User: The target is an N-acetyltransferase from Roseobacter.

Target sequence: MSFRISRADVHEPDVATLLDRHFALMRAQSPPESCHVLPKDELSHPDITLYALREDDVLLAIGAIRDFGPWGEVKSMHTAKEARGRGAARALLDALIASAAAKGMQHLSLETGSGPEHMASRRLYASAGFADCPPFGNYTYDPLSHFMTRAI

Starting minibinder sequence: LSKAEKKYLEKNPNFAEDAEFIFDIFQAFKRKGESAKEFVNFLFRIQGLKSSEKQFEKALKNFEKLMESKLSPEEARKKFYEILLKIKVEDAQ

The predicted pose of the binder on its target:
């Protein structure tokens, strides 16, 4: 069976459930001032495109891009526990990168956690060509934050 | 459409929307001068396709031909959908 990647809406029941899990996990792992996870109402903003990866109608991963014109920010990347180790996160990330490039963005940036619980995420992004960078946009330096960027 | 393709489309009613998303990316690869091989590697990764060497080479030849073609955007979209549908049907078998 193969993956299906499509634009998603925060109100789709399976998407909403996975977003709730992601939000709860991120809030549990960081103090409020260091937690940058977007709530669902922010993900409905017109500048944000949410994507879902499914197999046989089962949601495996979600991720979003916020459009800043010449650049974008990767947000809300989350893989269902049951889907880990199957290449779903990388497949979705590659599709996000390609979609951003098709829209004319020149680079993508992201914030993730610096702690050991986020090592898998940092390795995923590095494998896709992201490299460490200083804080970008409205982010400030935070020892719990790790920033990465990639030309596209 | 073959019998297998009709069965696949019945089981996958969102195919046209999904294919349109990927077609926009294909056009971007073409505009940037990226190779058909790079596109096919990308396509197989994002679709989670288990490639045999034969399936990969078949896809590569089809997308090389499409990238080199002088088809209108509408004609290219139609040919792209045909190629992708064959790939998805073969993967489902």
């Amino acid at each position: 069976m193969s993956f299906r990647i499509s634009r998603a809406d925060v109100h789709e029941p399976d998407v909403a459930t996975l977003l709730d899990r992601h939000f709860a996990l991120m809030r549990a792992q960081s103090p409020p001032e260091s937690c940058h996870v977007l709530p669902k109402d922010e993900l409905s903003h017109p500048d944000i495109t949410l994507y879902a990866l499914r197999e046989d109608d089962v949601l495996l991963a979600i991720g979003a891009i916020r459009d800043f014109g010449p650049w974008g920010e990767v947000k809300s990347m989350h893989t269902a526990k049951e889907a880990r180790g199957r290449g779903a996160a990388r497949a979705l990330l590659d599709a996000l990168i390609a979609s951003a490039a098709a829209k004319g963005m020149q680079h993508l940036s992201l914030e993730t956690g610096s702690g050991p619980e986020h090592m898998a995420s940092r390795r995923l992004y590095a494998s896709a060509g992201f490299a460490d960078c200083p804080p970008f946009g409205n982010y400030t330096y935070d020892p719990l934050s790790h920033f990465m960027t990639r030309a596209i | 459409l073959s019998k297998a393709e009709k069965k696949y489309l019945e089981k996958n009613p969102n195919f046209a929307e999904d294919a349109e998303f990927i077609f926009d990316i294909f056009q971007a690869f073409k505009r940037k001068g990226e190779s058909a091989k790079e596109f096919v590697n990308f396509l197989f990764r994002i679709q989670g396709l288990k490639s045999s060497e034969k399936q990969f080479e078949k896809a590569l030849k089809n997308f090389e031909k499409l990238m080199e073609s002088k088809l209108s955007p509408e004609e290219a979209r139609k040919k792209f959908y045909e190629i992708l549908l064959k790939i998805k049907v073969e993967d489902a078998q």

Reply: Every structure and binding change described here is a computer prediction for the design in question, not a measurement.

User: In predicted binding, is the binder mutant I46F an improvement or a regression over the starting design?

Reply: A large regression. Ile46, in the binder's third helix, rests against Ala95 on a target helix. With phenylalanine there, the model finds no reliable way to dock the binder. Both side chains are hydrophobic, so shape is the likely problem: a rigid ring may not fit where the helices approach closely. The starting design remains the running best.

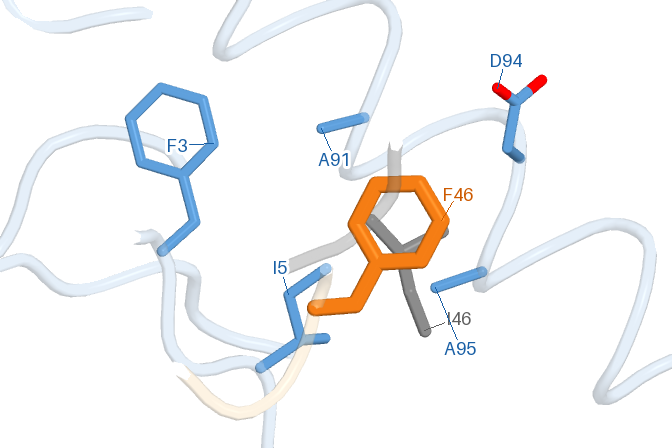
I46F near target Phe3, Ile5, Ala91, Asp94 and Ala95, with the old side chain in gray, the new one in orange and the target's residues in blue. Here and below, any dashes link polar atoms that lie close in one sampled model; a bond that most other predictions lack is treated as absent in the text.

User: True or false: compared with the running best, A28L changes predicted binding very little.

Reply: True. Ala28, in the binder's second helix, touches target Ala102, and leucine reaches Ala101 as well. Elsewhere, binder Phe21 gains contact with target Ala95, while binder Arg45 loses its packing against target Asp94. Leucine seems to fit without any net benefit, so Ala28 stays.

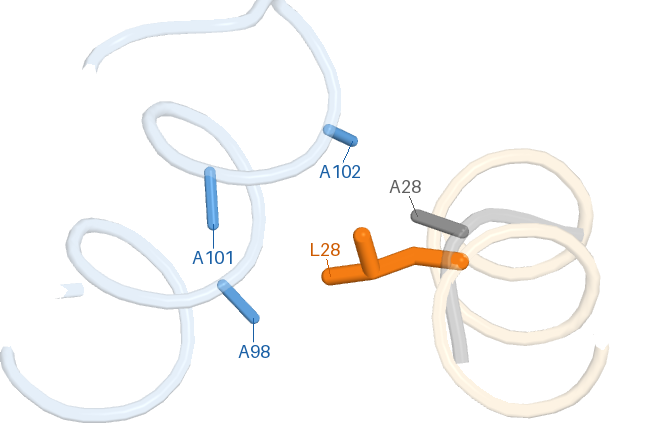
A28L beside target Ala98, Ala101 and Ala102.

User: Does A28I make the modelled binder–target association less stable?

Reply: Yes, much less stable. Where alanine meets target Ala102, isoleucine leaves the binder without a dependable placement. Size alone is an unlikely cause, since leucine is equally large and is tolerated. Isoleucine branches right beside the backbone, which may crowd this contact or strain the binder's helix. The mutation is dropped.

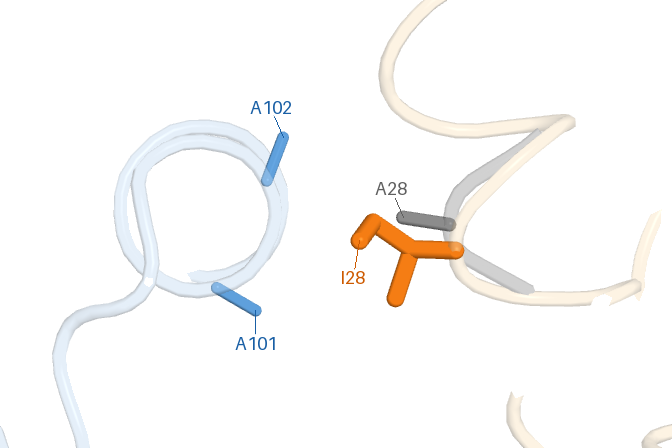
A28I beside target Ala101 and Ala102.

User: In the computational model, does Q47M tighten or loosen the complex?

Reply: It tightens the complex. Gln47, in the binder's third helix, forms a backbone-to-backbone hydrogen bond with target Phe3. Methionine keeps that bond and also lies against target Ser2, although binder Lys88 loses its hydrogen bond to that serine. A flexible, nonpolar side chain probably covers this stretch of the target's N-terminus better than a polar amide does. Q47M joins the running best.

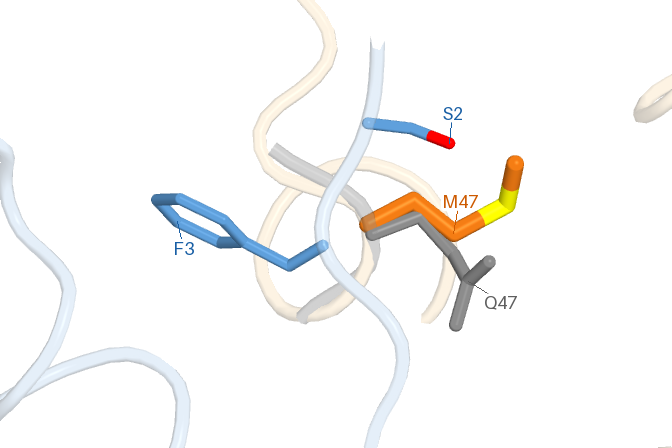
Q47M next to target Ser2 and Phe3.

User: Is R45Y predicted to be an improvement or a regression over the running best?

Reply: A regression. Arg45, also in the binder's third helix, forms a salt bridge with target Asp94. Tyrosine hydrogen-bonds to Asp94 and touches both it and target Ala91. Meanwhile, target Ala95 gains contact with binder Phe21 and loses it with binder Phe42. A neutral hydrogen bond and added packing apparently fall short of arginine's charged pairing, so Arg45 stays.

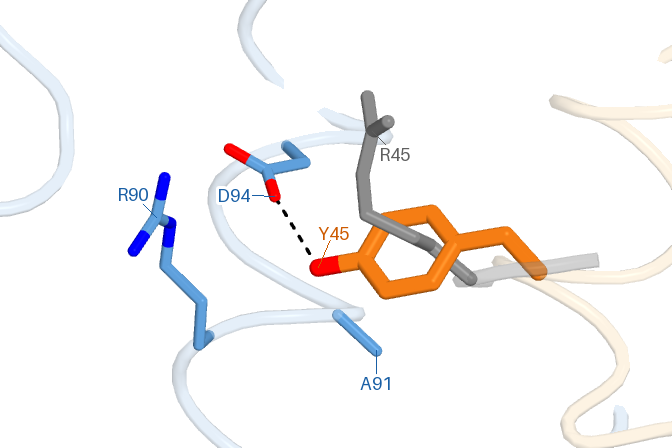
R45Y among target Arg90, Ala91 and Asp94.

User: True or false: R45K makes very little difference to predicted binding.

Reply: False; predicted binding deteriorates. Lysine keeps the salt bridge to target Asp94 and lies against that residue, but it also comes up against the positively charged target Arg90. That repulsion may offset the attraction, and arginine's broad guanidinium group may engage the aspartate better. A positive charge alone does not seem sufficient, and arginine is retained.

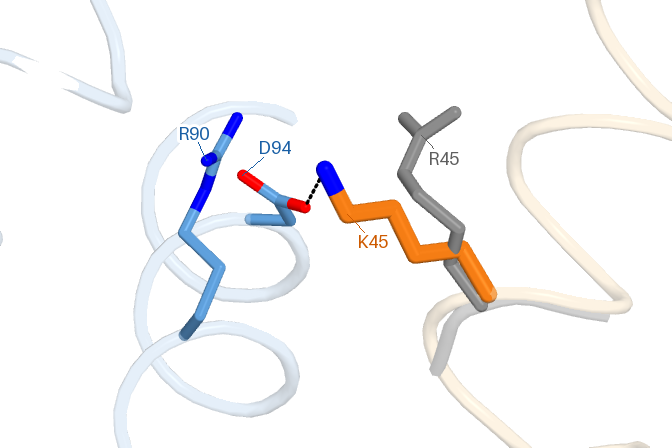
R45K with target Arg90 and Asp94.

User: Now that the binder carries Met47, does I46F make the predicted association less stable?

Reply: Yes, far less stable. Ile46 still sits against target Ala95, and the phenylalanine mutant again has no convincing bound arrangement. Changing the neighboring residue does not appear to make room for a ring. The running best keeps Ile46.

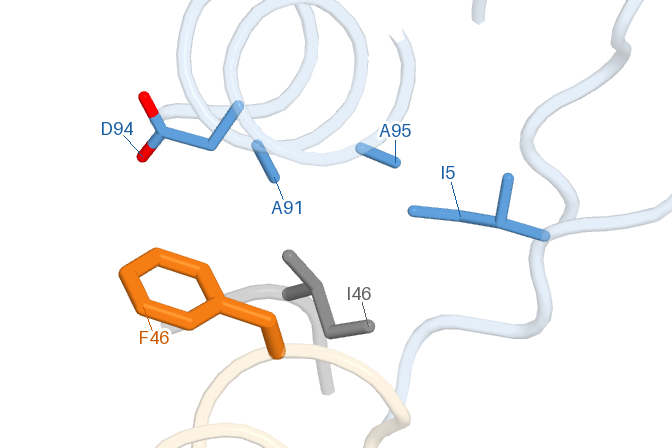
I46F near target Ile5, Ala91, Asp94 and Ala95.

User: Does D18E tighten or loosen the modelled complex?

Reply: It tightens it. Asp18, in the binder's second helix, touches Arg4 on a target strand and forms a salt bridge with it. Glutamate keeps the contact but, surprisingly, not the bridge. Elsewhere, binder Phe21 gains contact with target Ala95, and binder Lys88 gains a hydrogen bond to the backbone of target Phe3.

The local contacts do not explain the gain, though the longer side chain may let the rest of the binder settle more favorably. The running best now carries Q47M and D18E.

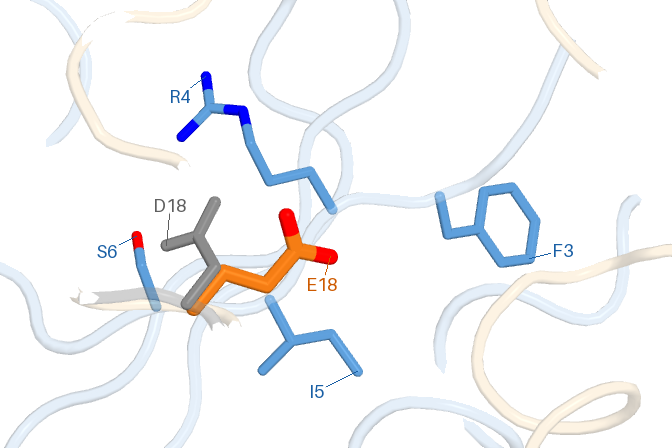
D18E alongside target Phe3, Arg4, Ile5 and Ser6.

User: For predicted binding, is E18L an improvement or a regression?

Reply: A severe regression. Glu18 lies against target Arg4, whereas the leucine mutant cannot be positioned on the target with confidence. Both acidic residues support a modelled complex, which suggests that a negative, or at least polar, group matters near this arginine even without a direct salt bridge. Glu18 stays.

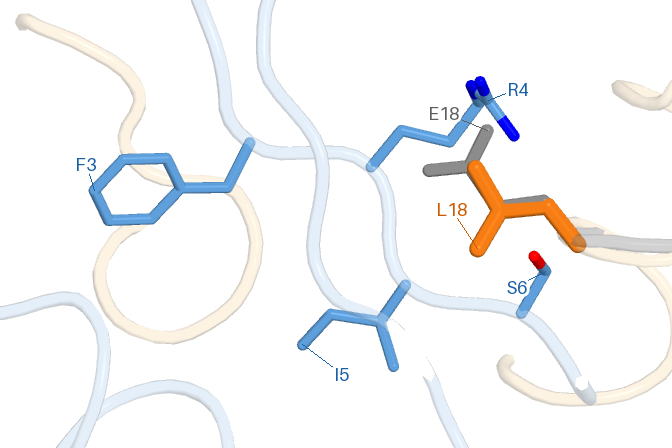
E18L, with the mutant laid onto the earlier design's pose, near target Phe3, Arg4, Ile5 and Ser6.

User: True or false: with Glu18 in place, R45Y changes predicted binding very little.

Reply: False; binding is predicted to weaken. Tyrosine again trades the salt bridge with target Asp94 for a hydrogen bond and packing against that residue. Binder Leu49 picks up contact with target Ser2, but binder Phe42 once more loses target Ala95. Tyrosine may therefore disturb the neighboring hydrophobic contact as well as removing the charge. Arg45 is kept.

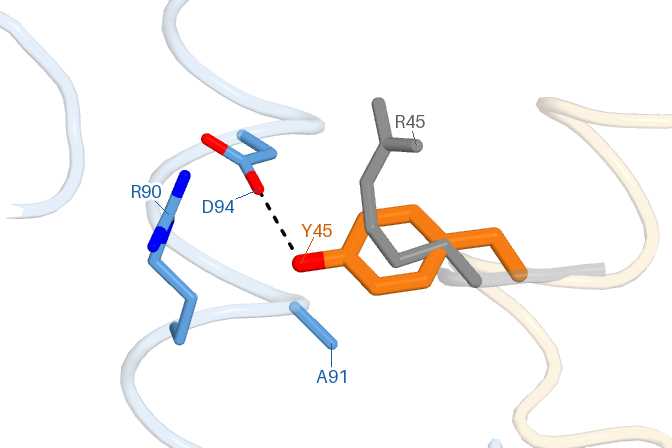
R45Y beside target Arg90, Ala91 and Asp94.

User: In the design with both Glu18 and Met47, does I46F make the modelled association less stable?

Reply: Yes, by a wide margin. Ile46 now touches target Asp94 as well as Ala95, and with phenylalanine the binder's placement is again uncertain. The same result in each background strengthens the inference that this site suits a compact aliphatic side chain. The running best is unchanged.

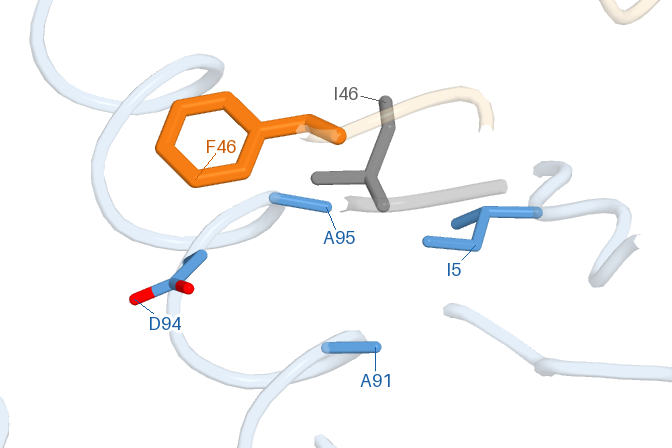
I46F with target Ile5, Ala91, Asp94 and Ala95.

User: In the model, does L49Y tighten or loosen the complex?

Reply: It loosens it greatly. Leu49, in a binder loop, only grazes target Ser2, yet the tyrosine mutant has no trustworthy docked structure. So faint a contact does not explain the loss. Leucine may help shape the loop that follows the third helix, but that is conjecture. Leu49 stays.

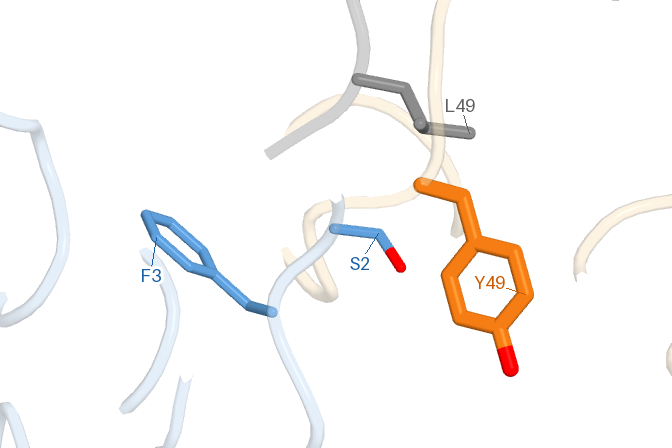
L49Y, with the mutant superimposed on the earlier design's pose, near target Ser2 and Phe3.

User: Is F21N expected to be an improvement or a regression in binding?

Reply: A large regression. Phe21, in the binder's second helix, spans target Ile5 and Tyr51 on the strands and Ala95 and Ser99 on the helix. Asparagine merely brushes Ser99. Binder Arg31 also loses its hydrogen bond to the backbone of target Ala102, and binder Arg45 ends up near the like charge of target Arg90. A small polar amide presumably cannot cover the largely hydrophobic patch that the ring occupies. Phe21 is retained.

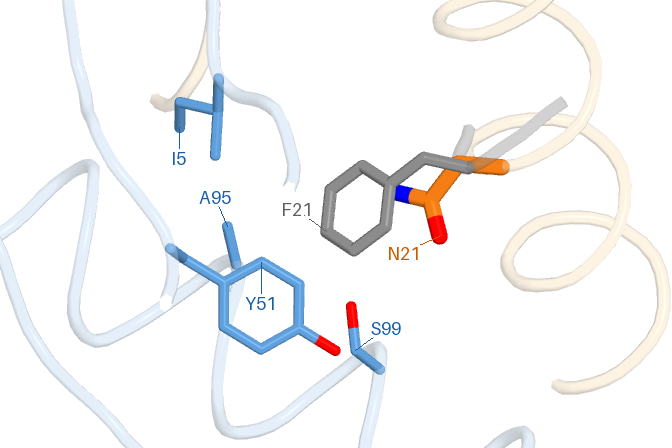
F21N among target Ile5, Tyr51, Ala95 and Ser99.

User: True or false: F42M leaves predicted binding much as it is in the running best.

Reply: False; predicted binding deteriorates sharply. Phe42, in the binder's third helix, lies over target Ala95 and Ala98. With methionine, the model gives no credible arrangement of the complex. Those alanines offer a shallow nonpolar surface, which a broad, rigid ring probably covers better than a slender, flexible chain. Phe42 stays.

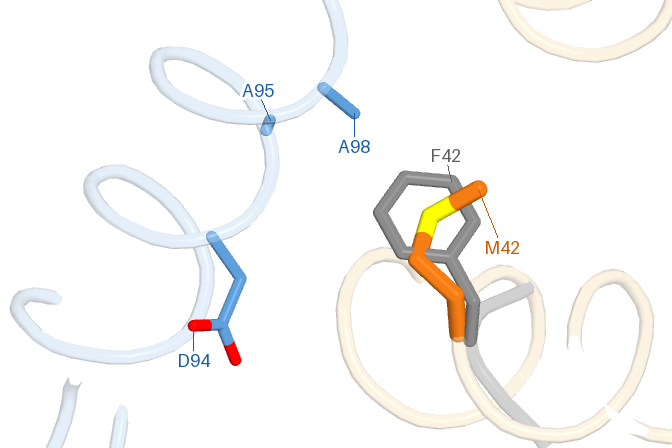
F42M near target Asp94, Ala95 and Ala98.

User: Does R31K make the predicted association less stable?

Reply: No, predicted stability is about the same. Arg31, in the binder's second helix, hydrogen-bonds to the backbone of target Ala102, while lysine makes no lasting contact with the target. That bond seems to contribute little, perhaps because water can readily replace it. With nothing gained, the running best keeps Arg31.

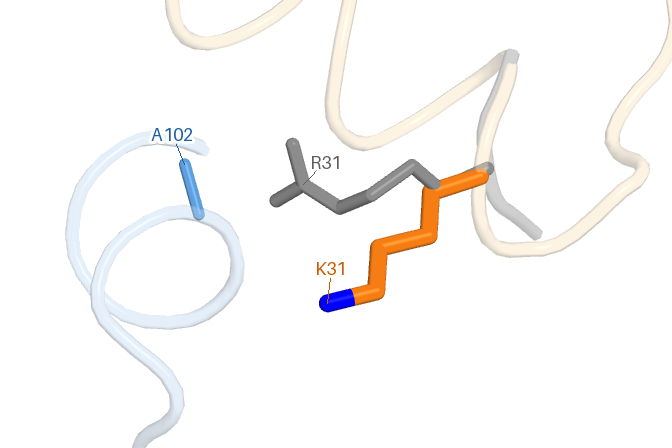
R31K beside target Ala102.

User: Does D91Y in the binder tighten or loosen the computed complex?

Reply: It tightens the complex. Asp91, in the binder's fifth helix, touches target Met1 and Ser2 and hydrogen-bonds to the serine, including its backbone. Tyr91 replaces these contacts with a backbone-to-backbone hydrogen bond to Met1, and binder Phe21 loses contact with target Ile5.

The new bond does not involve the ring, so the contacts leave the gain largely unexplained. Removing a charge may let the target's N-terminus lie more comfortably against the binder. D91Y joins the running best.

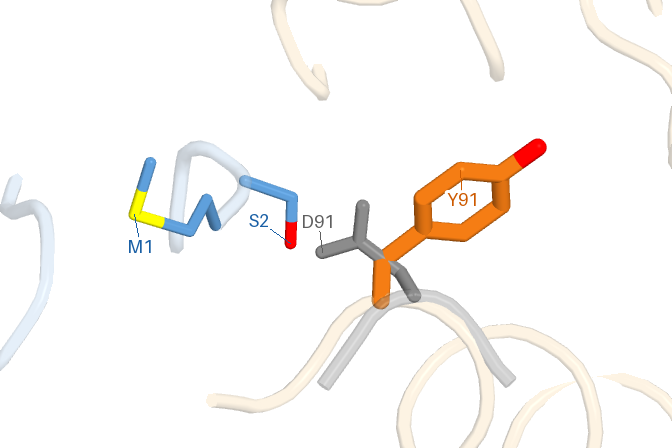
D91Y next to target Met1 and Ser2.

User: With Tyr91 present, is F42M a predicted improvement or a regression?

Reply: A large regression. Phe42 covers target Ala95 and Ala98, whereas methionine holds no consistent contact with the target. Binder Ile25 loses target Ser99, binder Met47 loses target Ser2, and binder Arg45 approaches the positive target Arg90. Binder Phe21 regains target Ile5 and binder Lys32 hydrogen-bonds to the backbone of target Ile152, but these do not compensate. Such scattered changes suggest that the ring helps seat the whole binder, and it is kept.

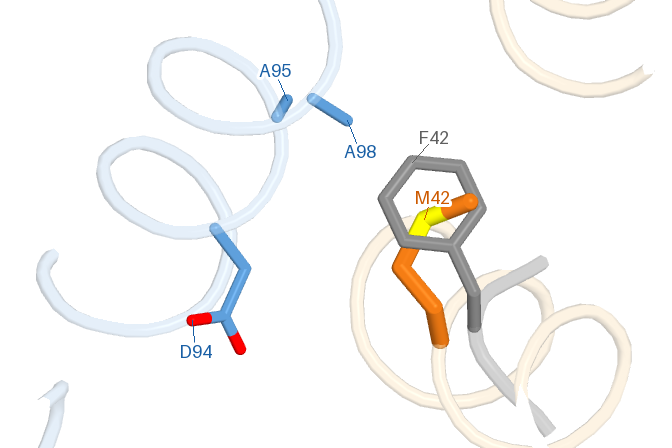
F42M with target Asp94, Ala95 and Ala98.

User: Which design is best overall?

Reply: The one carrying D18E, Q47M and D91Y. It is predicted to bind far better than the starting design, and its interface is modelled with confidence.

Final sequence: LSKAEKKYLEKNPNFAEEAEFIFDIFQAFKRKGESAKEFVNFLFRIMGLKSSEKQFEKALKNFEKLMESKLSPEEARKKFYEILLKIKVEYAQ

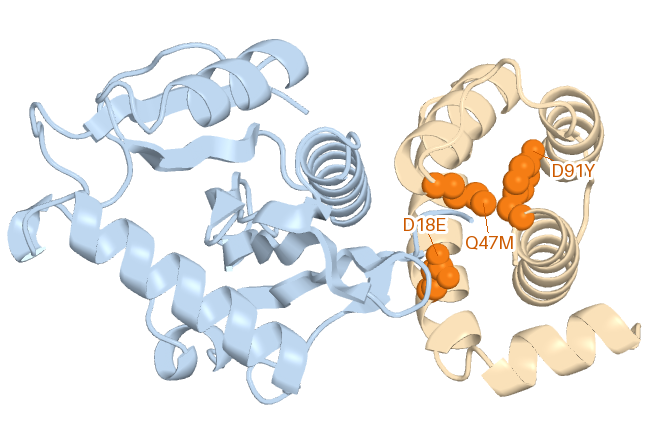
The whole final complex, with the target in pale blue, the binder in pale orange and the side chains that differ from the start as orange spheres.

User: What does this target want from a binder?

Reply: The predictions favor well-fitted hydrophobic side chains against the target's alanine-rich helix. On the binder, that means an aromatic ring at position 21 reaching target Tyr51, Ala95 and Ser99, another at 42 over target Ala95 and Ala98, and a compact isoleucine at 46 against target Asp94 and Ala95. Binder Ile25 also meets target Ala98 and Ser99, though no mutant tests it. Binder position 28, facing target Ala102, accepts alanine or leucine.

Among charged residues, the model prefers arginine at binder position 45 for target Asp94 and glutamate at 18 beside target Arg4, while arginine and lysine do about equally well at 31. The target's N-terminus is held through its backbone, with binder Met47 and Lys88 bonding to Phe3 and binder Tyr91 to Met1. Methionine at 47 and tyrosine at 91 are each favored over the original polar residue.

In the binder, the predictions argue most strongly against replacing the rings at 21 and 42 with asparagine and methionine respectively, putting phenylalanine at 46 or tyrosine at 49, and using isoleucine at 28 or leucine at 18. Lysine and tyrosine at 45 are also disfavored, though less severely.